User: What surface does this nanobody cover on its target, a DUF4440 domain-containing protein from Geobacteraceae?

Target: MKRAVFCLLILIIAGCGGSEADRQAVTAVAVKRQQALNSKDIALYISLLSGDYQDKGKNLAAKKAELEATFNAFDRLDYRFSDPRVDIKGDRATISGDYVLRVTTKGKDLSLEGKEHILLKKEHGGWKIIGGL

Starting binder: QVQLVESGGGLVQPGGSLRLSCAASRSLSGDSTLGWYRQAPGKERESVASHLSPGFTSYADSVKGRFTISRDNAKNTVYLQMNSLKPEDTAVYYCTTRSAGTSRTSWGQGTQVTVSS

Backbone model:
Amino acid sequence: MKRAVFCLLILIIAGCGGSEADRQAVTAVAVKRQQALNSKDIALYISLLSGDYQDKGKNLAAKKAELEATFNAFDRLDYRFSDPRVDIKGDRATISGDYVLRVTTKGKDLSLEGKEHILLKKEHGGWKIIGGL
Amino acid sequence: QVQLVESGGGLVQPGGSLRLSCAASRSLSGDSTLGWYRQAPGKERESVASHLSPGFTSYADSVKGRFTISRDNAKNTVYLQMNSLKPEDTAVYYCTTRSAGTSRTSWGQGTQVTVSS
């Protein structure tokens, strides 16, 4: 779907069009994060995080190190994020929802069920994750 | 079979903090999920926190933002940092582990946490 073409008709419905484009962009971050986890793509995953990422005493470099350790520890990852709820207020957004992570190590499975509450900010280059990871 | 021994429980006032520790009898390497459960009197046991890796943890809604699970592999120890404690957090807290490929959960003996003014 061409985002730019759809937005050209929204000049008269300013709030709705901007909000829908932002909602789609924020949702795309969650989709790409799931893709990066499932393909062990460190570069894609890190590209979704703000350079100013800071949460619970951990910055971008720390989150990258954690991701590298996780990818090295497990042979396969199967991360599924369902029923995302997007809330947007100005240049800030949250994505909430449930996930199931299955990993394989030494031919055996582990799983974790959890909840995401991901914090985002709209930056010059698009929506970036600033916390909640 | 791994043995788990909890410590650090006690009596604390509302708004206070406690750090629970769980010493394991052997390595808690990355092929296990780790957890904390709690059971209040007359209630079923409930999951409080779970840990697969530093970037993948899970929390009950009632404790999210207040409790933090962590692991120190060098010490074979799991921690639960509990902040902003409420009377509703009063329970026996159990450390747990489950190895990859099994459905069996190993449990500690529990440590009492009491939040009362």
């Amino acid at each position: 779907m061409k985002r730019a073409v759809f937005c050209l008709l929204i000049l008269i419905i300013a709030g709705c069009g901007g909000s829908e484009a932002d909602r789609q962009a924020v949702t795309a971050v969650a989709v790409k994060r799931q893709q990066a986890l499932n393909s062990k793509d460190i570069a894609l995953y890190i590209s979704l995080l703000s350079g100013d990422y800071q949460d619970k005493g951990k910055n971008l470099a720390a989150k990258k190190a954690e991701l590298e350790a996780t990818f090295n520890a497990f042979d396969r990852l199967d991360y599924r994020f369902s029923d995302p709820r997007v809330d947007i207020k100005g240049d800030r957004a949250t994505i909430s929802g449930d996930y199931v992570l299955r990993v394989t190590t030494k031919g055996k499975d582990l799983s974790l069920e959890g909840k995401e509450h991901i914090l985002l900010k709209k930056e010059h280059g698009g929506w970036k994750i600033i916390g909640g990871l | 079979q791994v043995q788990l021994v909890e410590s650090g429980g006690g009596l604390v006032q509302p708004g206070g903090s406690l750090r629970l520790s769980c010493a394991a009898s052997r390595s808690l390497s990355g092929d296990s999920t780790l957890g904390w459960y709690r059971q209040a009197p007359g209630k079923e046991r409930e999951s409080v926190a779970s840990h697969l890796s530093p970037g993948f943890t899970s929390y009950a809604d009632s404790v999210k933002g207040r409790f933090t699970i962590s692991r120190d592999n060098a010490k074979n120890t799991v921690y639960l940092q509990m902040n902003s404690l409420k009377p509703e957090d009063t329970a026996v807290y159990y450390c747990t582990t489950r190895s990859a490929g099994t459905s069996r959960t190993s449990w500690g003996q529990g440590t009492q946490v009491t939040v009362s003014s």

Advisor: It covers neighbouring strands and helices, with nonpolar side chains and exposed backbone. All structures and binding changes here are computed, not measured. Numbering runs sequentially along each chain, without an antibody scheme. Swaps are always in the binder, and the baseline is the best design so far.

User: In CDR2, Leu52 nestles against target Phe74, Leu101, Val103, Leu110 and Leu112, while Thr57's backbone hydrogen-bonds to target Tyr99. How does Leu52→Phe/Thr57→Ile fare?

Advisor: Far worse, with no reliable binding pose predicted. A rigid ring may crowd leucine's niche, though either swap could be responsible.

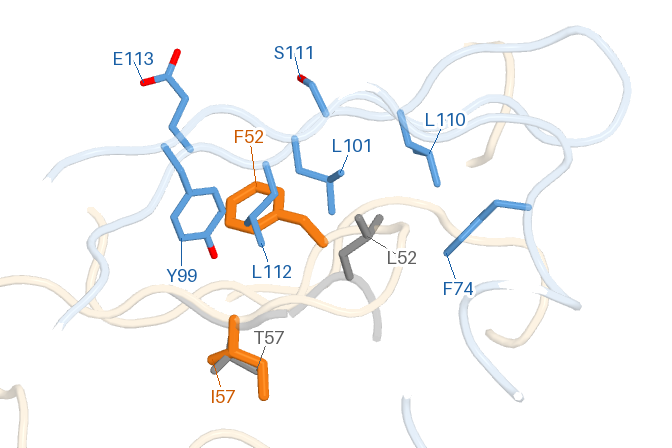
Leu52→Phe/Thr57→Ile overlaid on the baseline pose near target Phe74 and Tyr99, with old side chains gray, new ones orange and target residues blue. In every panel, a dashed line is a polar contact in that particular model; the description keeps to bonds found in a majority of the models.

User: CDR1's Asp31 grazes target Thr105 and Leu110. Would Asp31→Ile/Leu52→Ala hold on more firmly?

Advisor: No, far less firmly in the prediction, which finds no convincing pose. Alanine probably leaves leucine's hydrophobic niche underfilled.

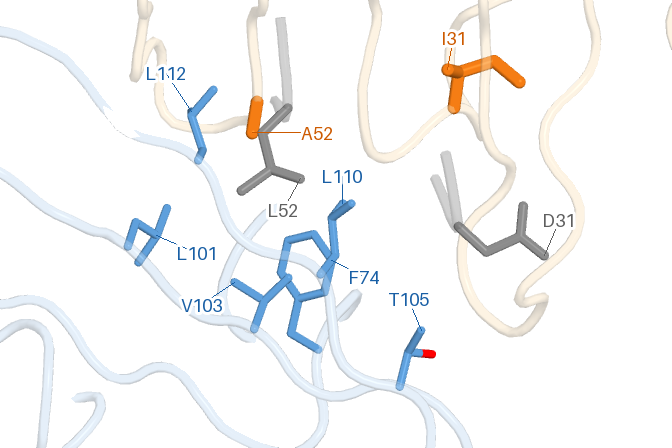
Asp31→Ile/Leu52→Ala near target Phe74, Thr105 and Leu110.

User: CDR2's Ser58 touches target Leu112 and hydrogen-bonds to the Glu113 backbone. Rate Leu52→Tyr/Ser58→Asn.

Advisor: Very harmful, most likely; the predicted pose is uncertain. Another ring at 52 suggests crowding again.

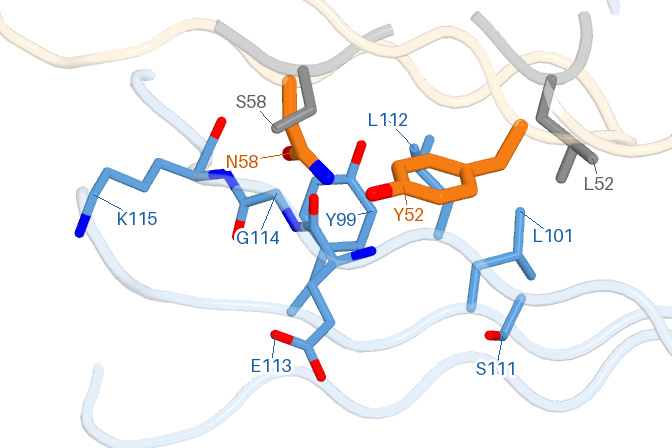
Leu52→Tyr/Ser58→Asn overlaid on the baseline pose near target Leu101, Leu112 and Glu113.

User: In CDR2, Gly55 skims target Lys63 and Glu66, while Phe56 lies against target Leu37, Thr70, Tyr79, Tyr99 and Leu101. Should Gly55→Val/Phe56→Ile be avoided?

Advisor: Yes, predicted binding drops sharply, leaving no clear pose. Isoleucine may not fill the ring's space, and valine could strain the loop.

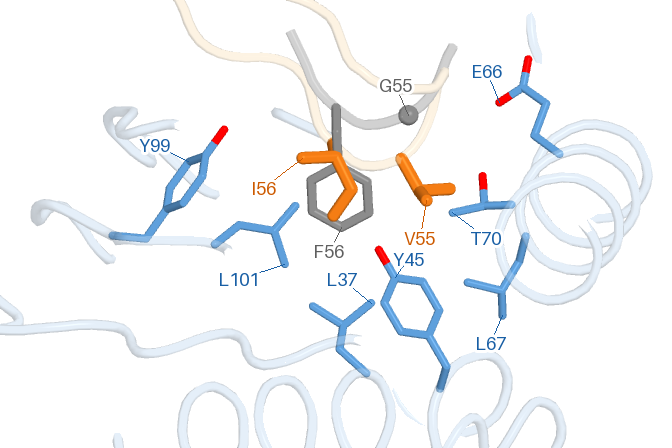
Gly55→Val/Phe56→Ile near target Leu37, Thr70 and Tyr99.

User: CDR1's Ser32 brushes target Leu110, and CDR2's Pro54 rests on target Glu66. How does Ser32→Arg/Pro54→His compare?

Advisor: It is predicted to fare far worse, without a dependable pose. The larger side chains may lack room.

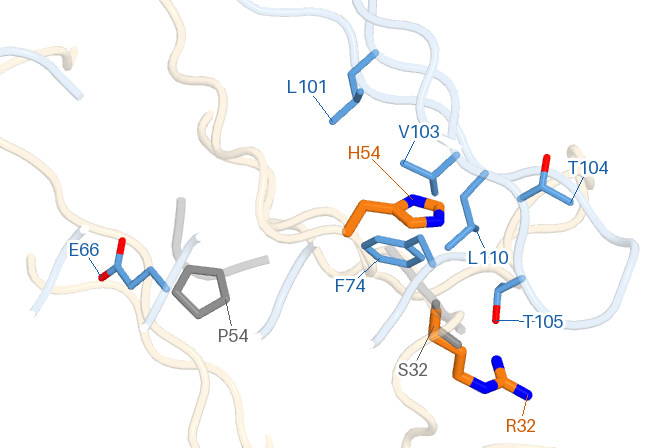
Ser32→Arg/Pro54→His overlaid on the baseline pose near target Glu66 and Leu110.

User: CDR2's Ser53 hydrogen-bonds to target Thr70, and CDR3's Gly101 pairs backbones with target Asp109. Would Ser53→Thr/Thr57→Ile/Gly101→Ser tighten the hold?

Advisor: No, the predicted hold is far weaker, and no pose is trustworthy. Isoleucine at 57 appears in a second loss, but never alone.

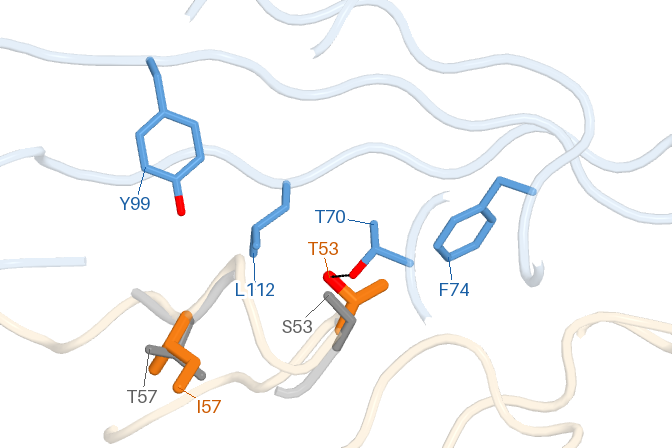
Ser53→Thr/Thr57→Ile near target Thr70 and Tyr99.

User: CDR1's Thr33 leans on target Leu110, and Ser58 on target Leu112. Rate Thr33→Ile/Ser58→Asn.

Advisor: Beneficial, by prediction, and this becomes the baseline. Ile33 reaches both target leucines, although Leu52 loses Leu112. Asn58 hydrogen-bonds to target Tyr99 and the backbone of Glu113 and Lys115, and touches Gly114. Added nonpolar surface and a longer polar side chain may both help. Asn58's presence here points to Tyr52 as the earlier problem.

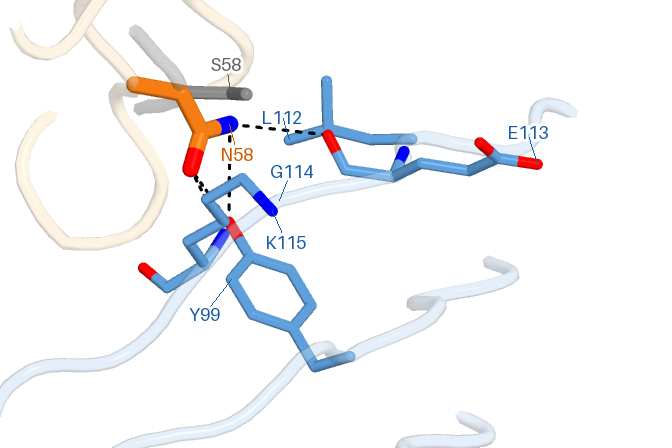
Ser58→Asn near target Tyr99, Glu113 and Lys115.

User: Asp31 now touches target Thr105, Gly55 grazes target Glu66, and CDR3's Ala100 meets target Lys108 and Leu110. Should Asp31→Asn/Gly55→Ala/Ala100→Ile be avoided?

Advisor: No, predicted binding improves, and all three carry forward. Asn31 moves onto target Phe74, Ala55 skims Glu66 and Thr70, and Ile100 spans Lys108, Asp109 and Leu110. Fuller coverage of that strand plausibly helps, though no swap is isolated.

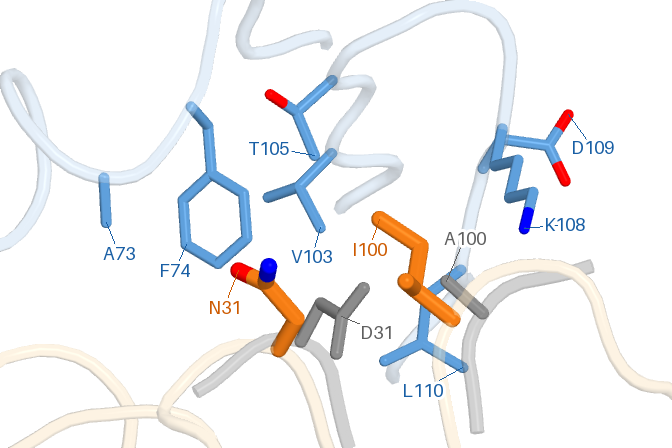
Asp31→Asn/Ala100→Ile near target Phe74, Lys108 and Leu110.

User: CDR3's Arg98 lies along target Leu110 and hydrogen-bonds to the Ser111 backbone, while Ser53 still bonds to target Thr70. How does Ser53→Gly/Arg98→Tyr/Ile100→Val fare?

Advisor: Far worse, with no credible pose predicted. Losing the hydroxyl at 53 and arginine's reach may cost both hydrogen bonds.

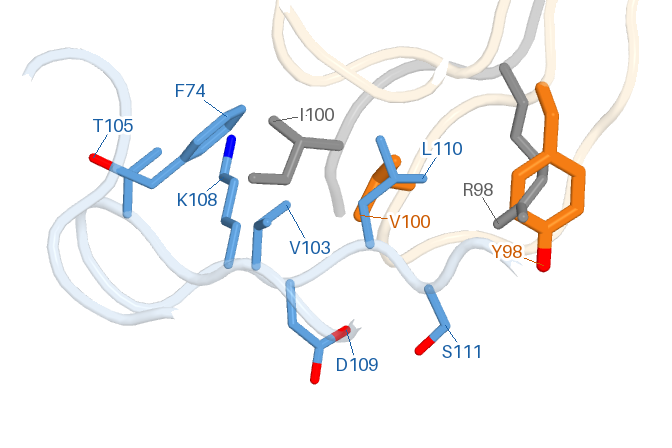
Arg98→Tyr/Ile100→Val overlaid on the baseline pose near target Leu110 and Ser111.

User: Asn58 engages target Tyr99, Gly114 and Lys115, and Ile100 covers target residues 108 to 110. Would Asn58→Thr/Ile100→Lys bind more firmly?

Advisor: No, much less firmly, as modelled. Thr58 keeps target Gly114 and Lys115 but loses Tyr99, perhaps being too short. Lys100 touches only target Lys108, whose like charge may repel it.

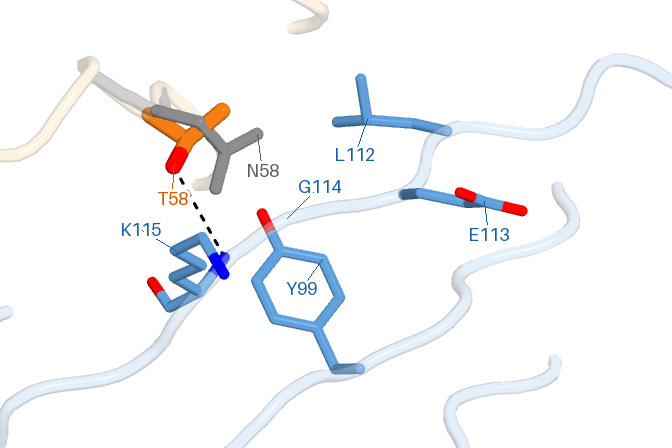
Asn58→Thr near target Tyr99, Gly114 and Lys115.

User: Leu52 currently contacts target Phe74 and Val103. Rate Leu52→Ile/Ile100→Glu.

Advisor: Harmful, the prediction suggests. Ile52 shifts to target Leu110 and Leu112, Glu100 keeps only Lys108, and Asn58 loses several contacts, despite new hydrogen bonds elsewhere. Either charge at 100 seems a poor substitute for nonpolar coverage.

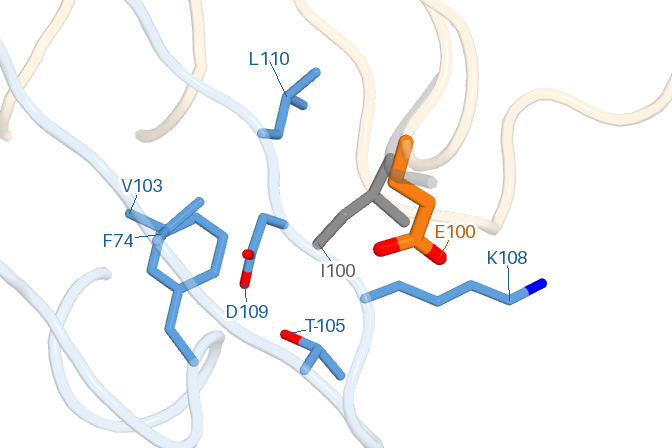
Ile100→Glu near target Lys108, Asp109 and Leu110.

User: Asn31 rests on target Phe74, and CDR3's Ser99 skims target Leu110. Should Asn31→Ser/Leu52→Ile/Ser99→Asn be avoided?

Advisor: Yes, expected binding falls steeply. Ser31 only grazes the target, and Asn99 remains peripheral. Yet Ile52 touches target Phe74, Val103, Leu110 and Leu112, and Ala55 gains Thr70, so the contacts hardly explain so large a loss.

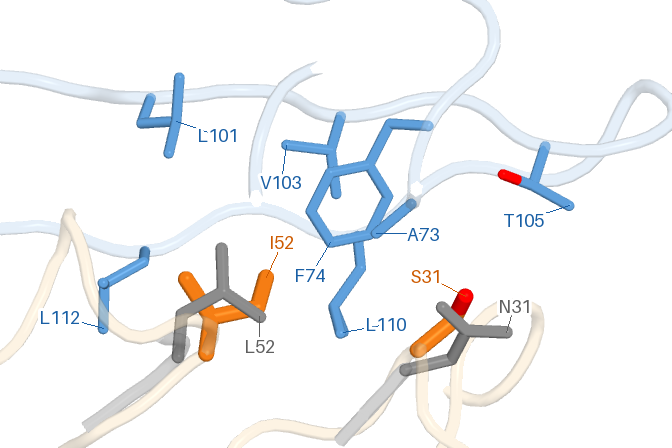
Asn31→Ser/Leu52→Ile near target Phe74, Val103 and Leu112.

User: Ser53 and Pro54 sit against the target helix, at Thr70 and Glu66 respectively. How does Ser53→Thr/Pro54→Asp fare?

Advisor: Better in the prediction, making it the baseline. Thr53 keeps the hydrogen bond and adds target Phe74, plausibly through its extra methyl. The gain comes despite Asp54 lying near the like-charged target Glu66, and Asn58 losing Gly114 and Lys115. Thr53 alone therefore seems unlikely to explain the earlier loss.

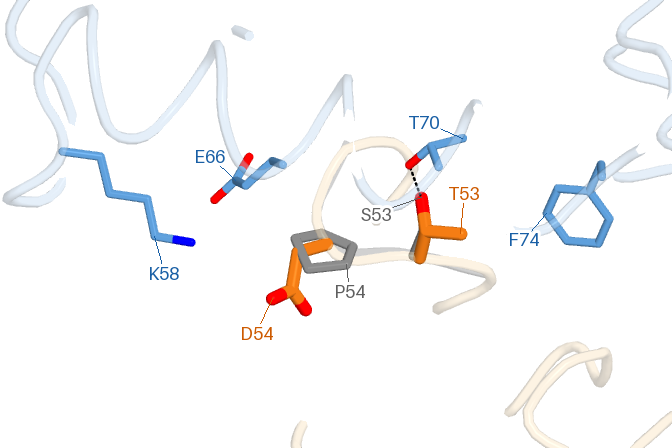
Ser53→Thr/Pro54→Asp near target Glu66, Thr70 and Phe74.

User: Asn31 touches target Phe74, and Leu52 now meets target Phe74, Val103 and Leu112. Would Asn31→Asp/Leu52→Ile grip more firmly?

Advisor: No, the computed grip is weaker. Both keep their partners, and Asn58 regains target Lys115, so contacts don't explain it. Charge beside an aromatic ring, or isoleucine's different branching, might.

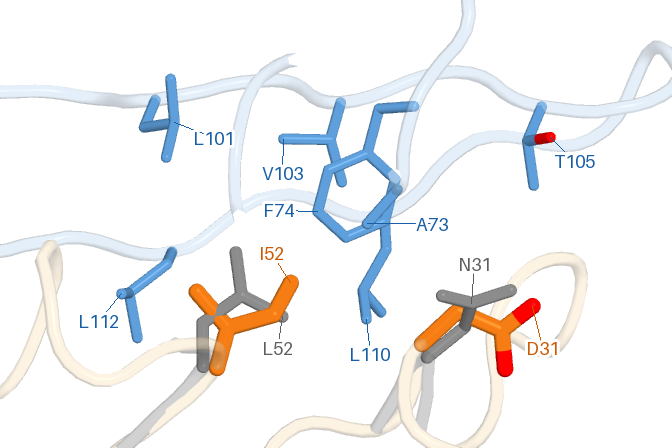
Asn31→Asp/Leu52→Ile near target Phe74, Val103 and Leu112.

User: In CDR3, Ser99 brushes target Leu110, while Ile100 and Gly101 both engage target Asp109. Rate Ser99→Ala/Ile100→Val/Gly101→Tyr.

Advisor: Probably harmful to predicted binding. Ala99 stays marginal, Val100 trades target Asp109 for Thr105, and Tyr101 meets target Lys106 and Lys108 but loses the backbone bond. The loop may sit less snugly along the strand.

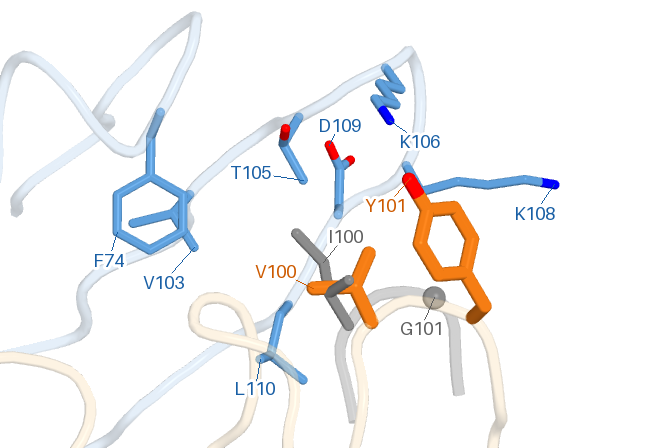
Ile100→Val/Gly101→Tyr near target Lys106, Lys108 and Asp109.

User: With Asn31 on target Phe74 and Gly101 bonded to target Asp109, should Asn31→Thr/Gly101→Glu be avoided?

Advisor: Not necessarily; it's predicted to be about neutral, so the baseline stays. Thr31 keeps target Phe74, and Glu101 forms a salt bridge with target Lys108. That may offset losing the backbone bond and Asn58's packing against target Tyr99.

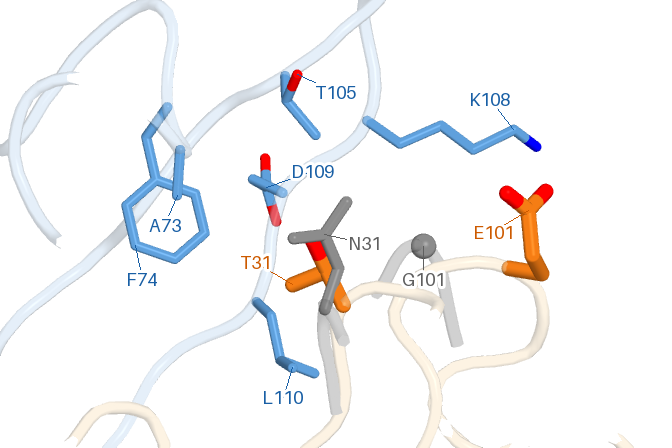
Asn31→Thr/Gly101→Glu near target Phe74, Lys108 and Asp109.

User: CDR2's Ser50 grazes target Leu112, which Leu52 also contacts. How does Ser50→Arg/Leu52→Tyr fare?

Advisor: Far worse, with no settled pose predicted. Tyrosine again looks too bulky, and arginine may force charge against a nonpolar surface.

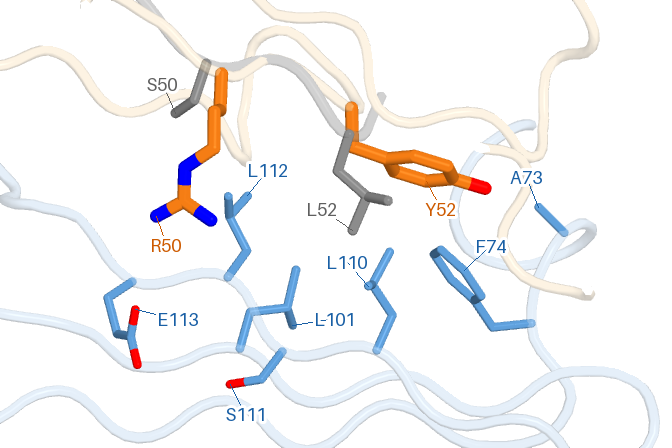
Ser50→Arg/Leu52→Tyr overlaid on the baseline pose near target Phe74, Leu110 and Leu112.

User: Ser32 skims target Leu110, while Ile33 bridges target Leu110 and Leu112. Would Ser32→Phe/Ile33→Trp hold more firmly?

Advisor: No, less firmly, by prediction. Phe32 finds no lasting contact, and Trp33 keeps only target Leu112, despite added contacts at binder positions 58 and 100. A compact side chain seems to bridge the leucines better.

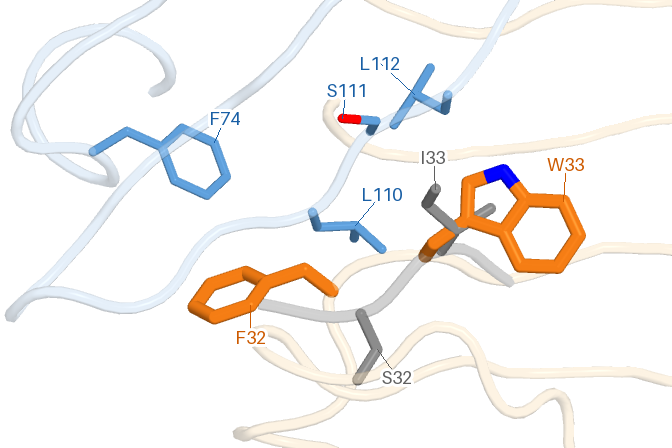
Ser32→Phe/Ile33→Trp near target Leu110 and Leu112.

User: Which design comes out best?

Advisor: The candidate carrying Asp31→Asn/Thr33→Ile/Ser53→Thr/Pro54→Asp/Gly55→Ala/Ser58→Asn/Ala100→Ile. It is predicted to bind far better than the start, with a confidently modelled interface.

Final binder: QVQLVESGGGLVQPGGSLRLSCAASRSLSGNSILGWYRQAPGKERESVASHLTDAFTNYADSVKGRFTISRDNAKNTVYLQMNSLKPEDTAVYYCTTRSIGTSRTSWGQGTQVTVSS

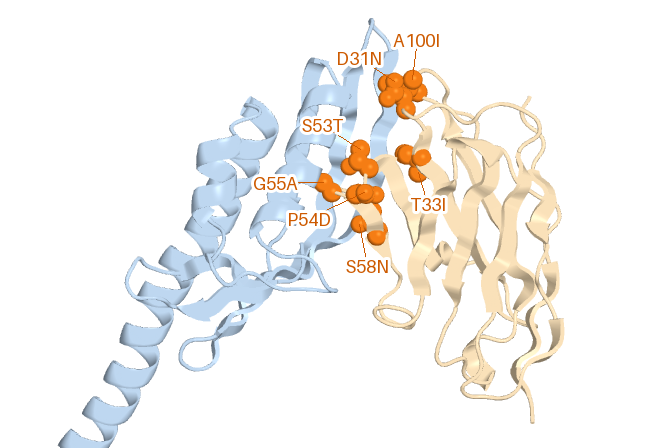
The final complex, with the target pale blue, the binder pale orange and changed side chains as orange spheres.

User: What does this target want from a binder?

Advisor: The predictions favor closely fitted hydrophobic side chains: Leu52 against target Phe74, Val103 and Leu112, Phe56 among target Leu37, Tyr79, Tyr99 and Leu101, Ile33 across target Leu110 and Leu112, and Ile100 along target residues 108 to 110.

Around them, they favor hydrogen bonds from Thr53 to target Thr70, Asn58 to target Tyr99, and Arg98 to the target's Ser111 backbone. Position 31 seems to suit neutral asparagine or threonine beside target Phe74, and 101 either glycine's backbone bond or glutamate's salt bridge.

They disfavor replacing Leu52, Phe56 or Thr57, charging position 100, and adding bulk at 32 or 50, or tryptophan at 33. Because swaps always come in combination, each preference remains an inference.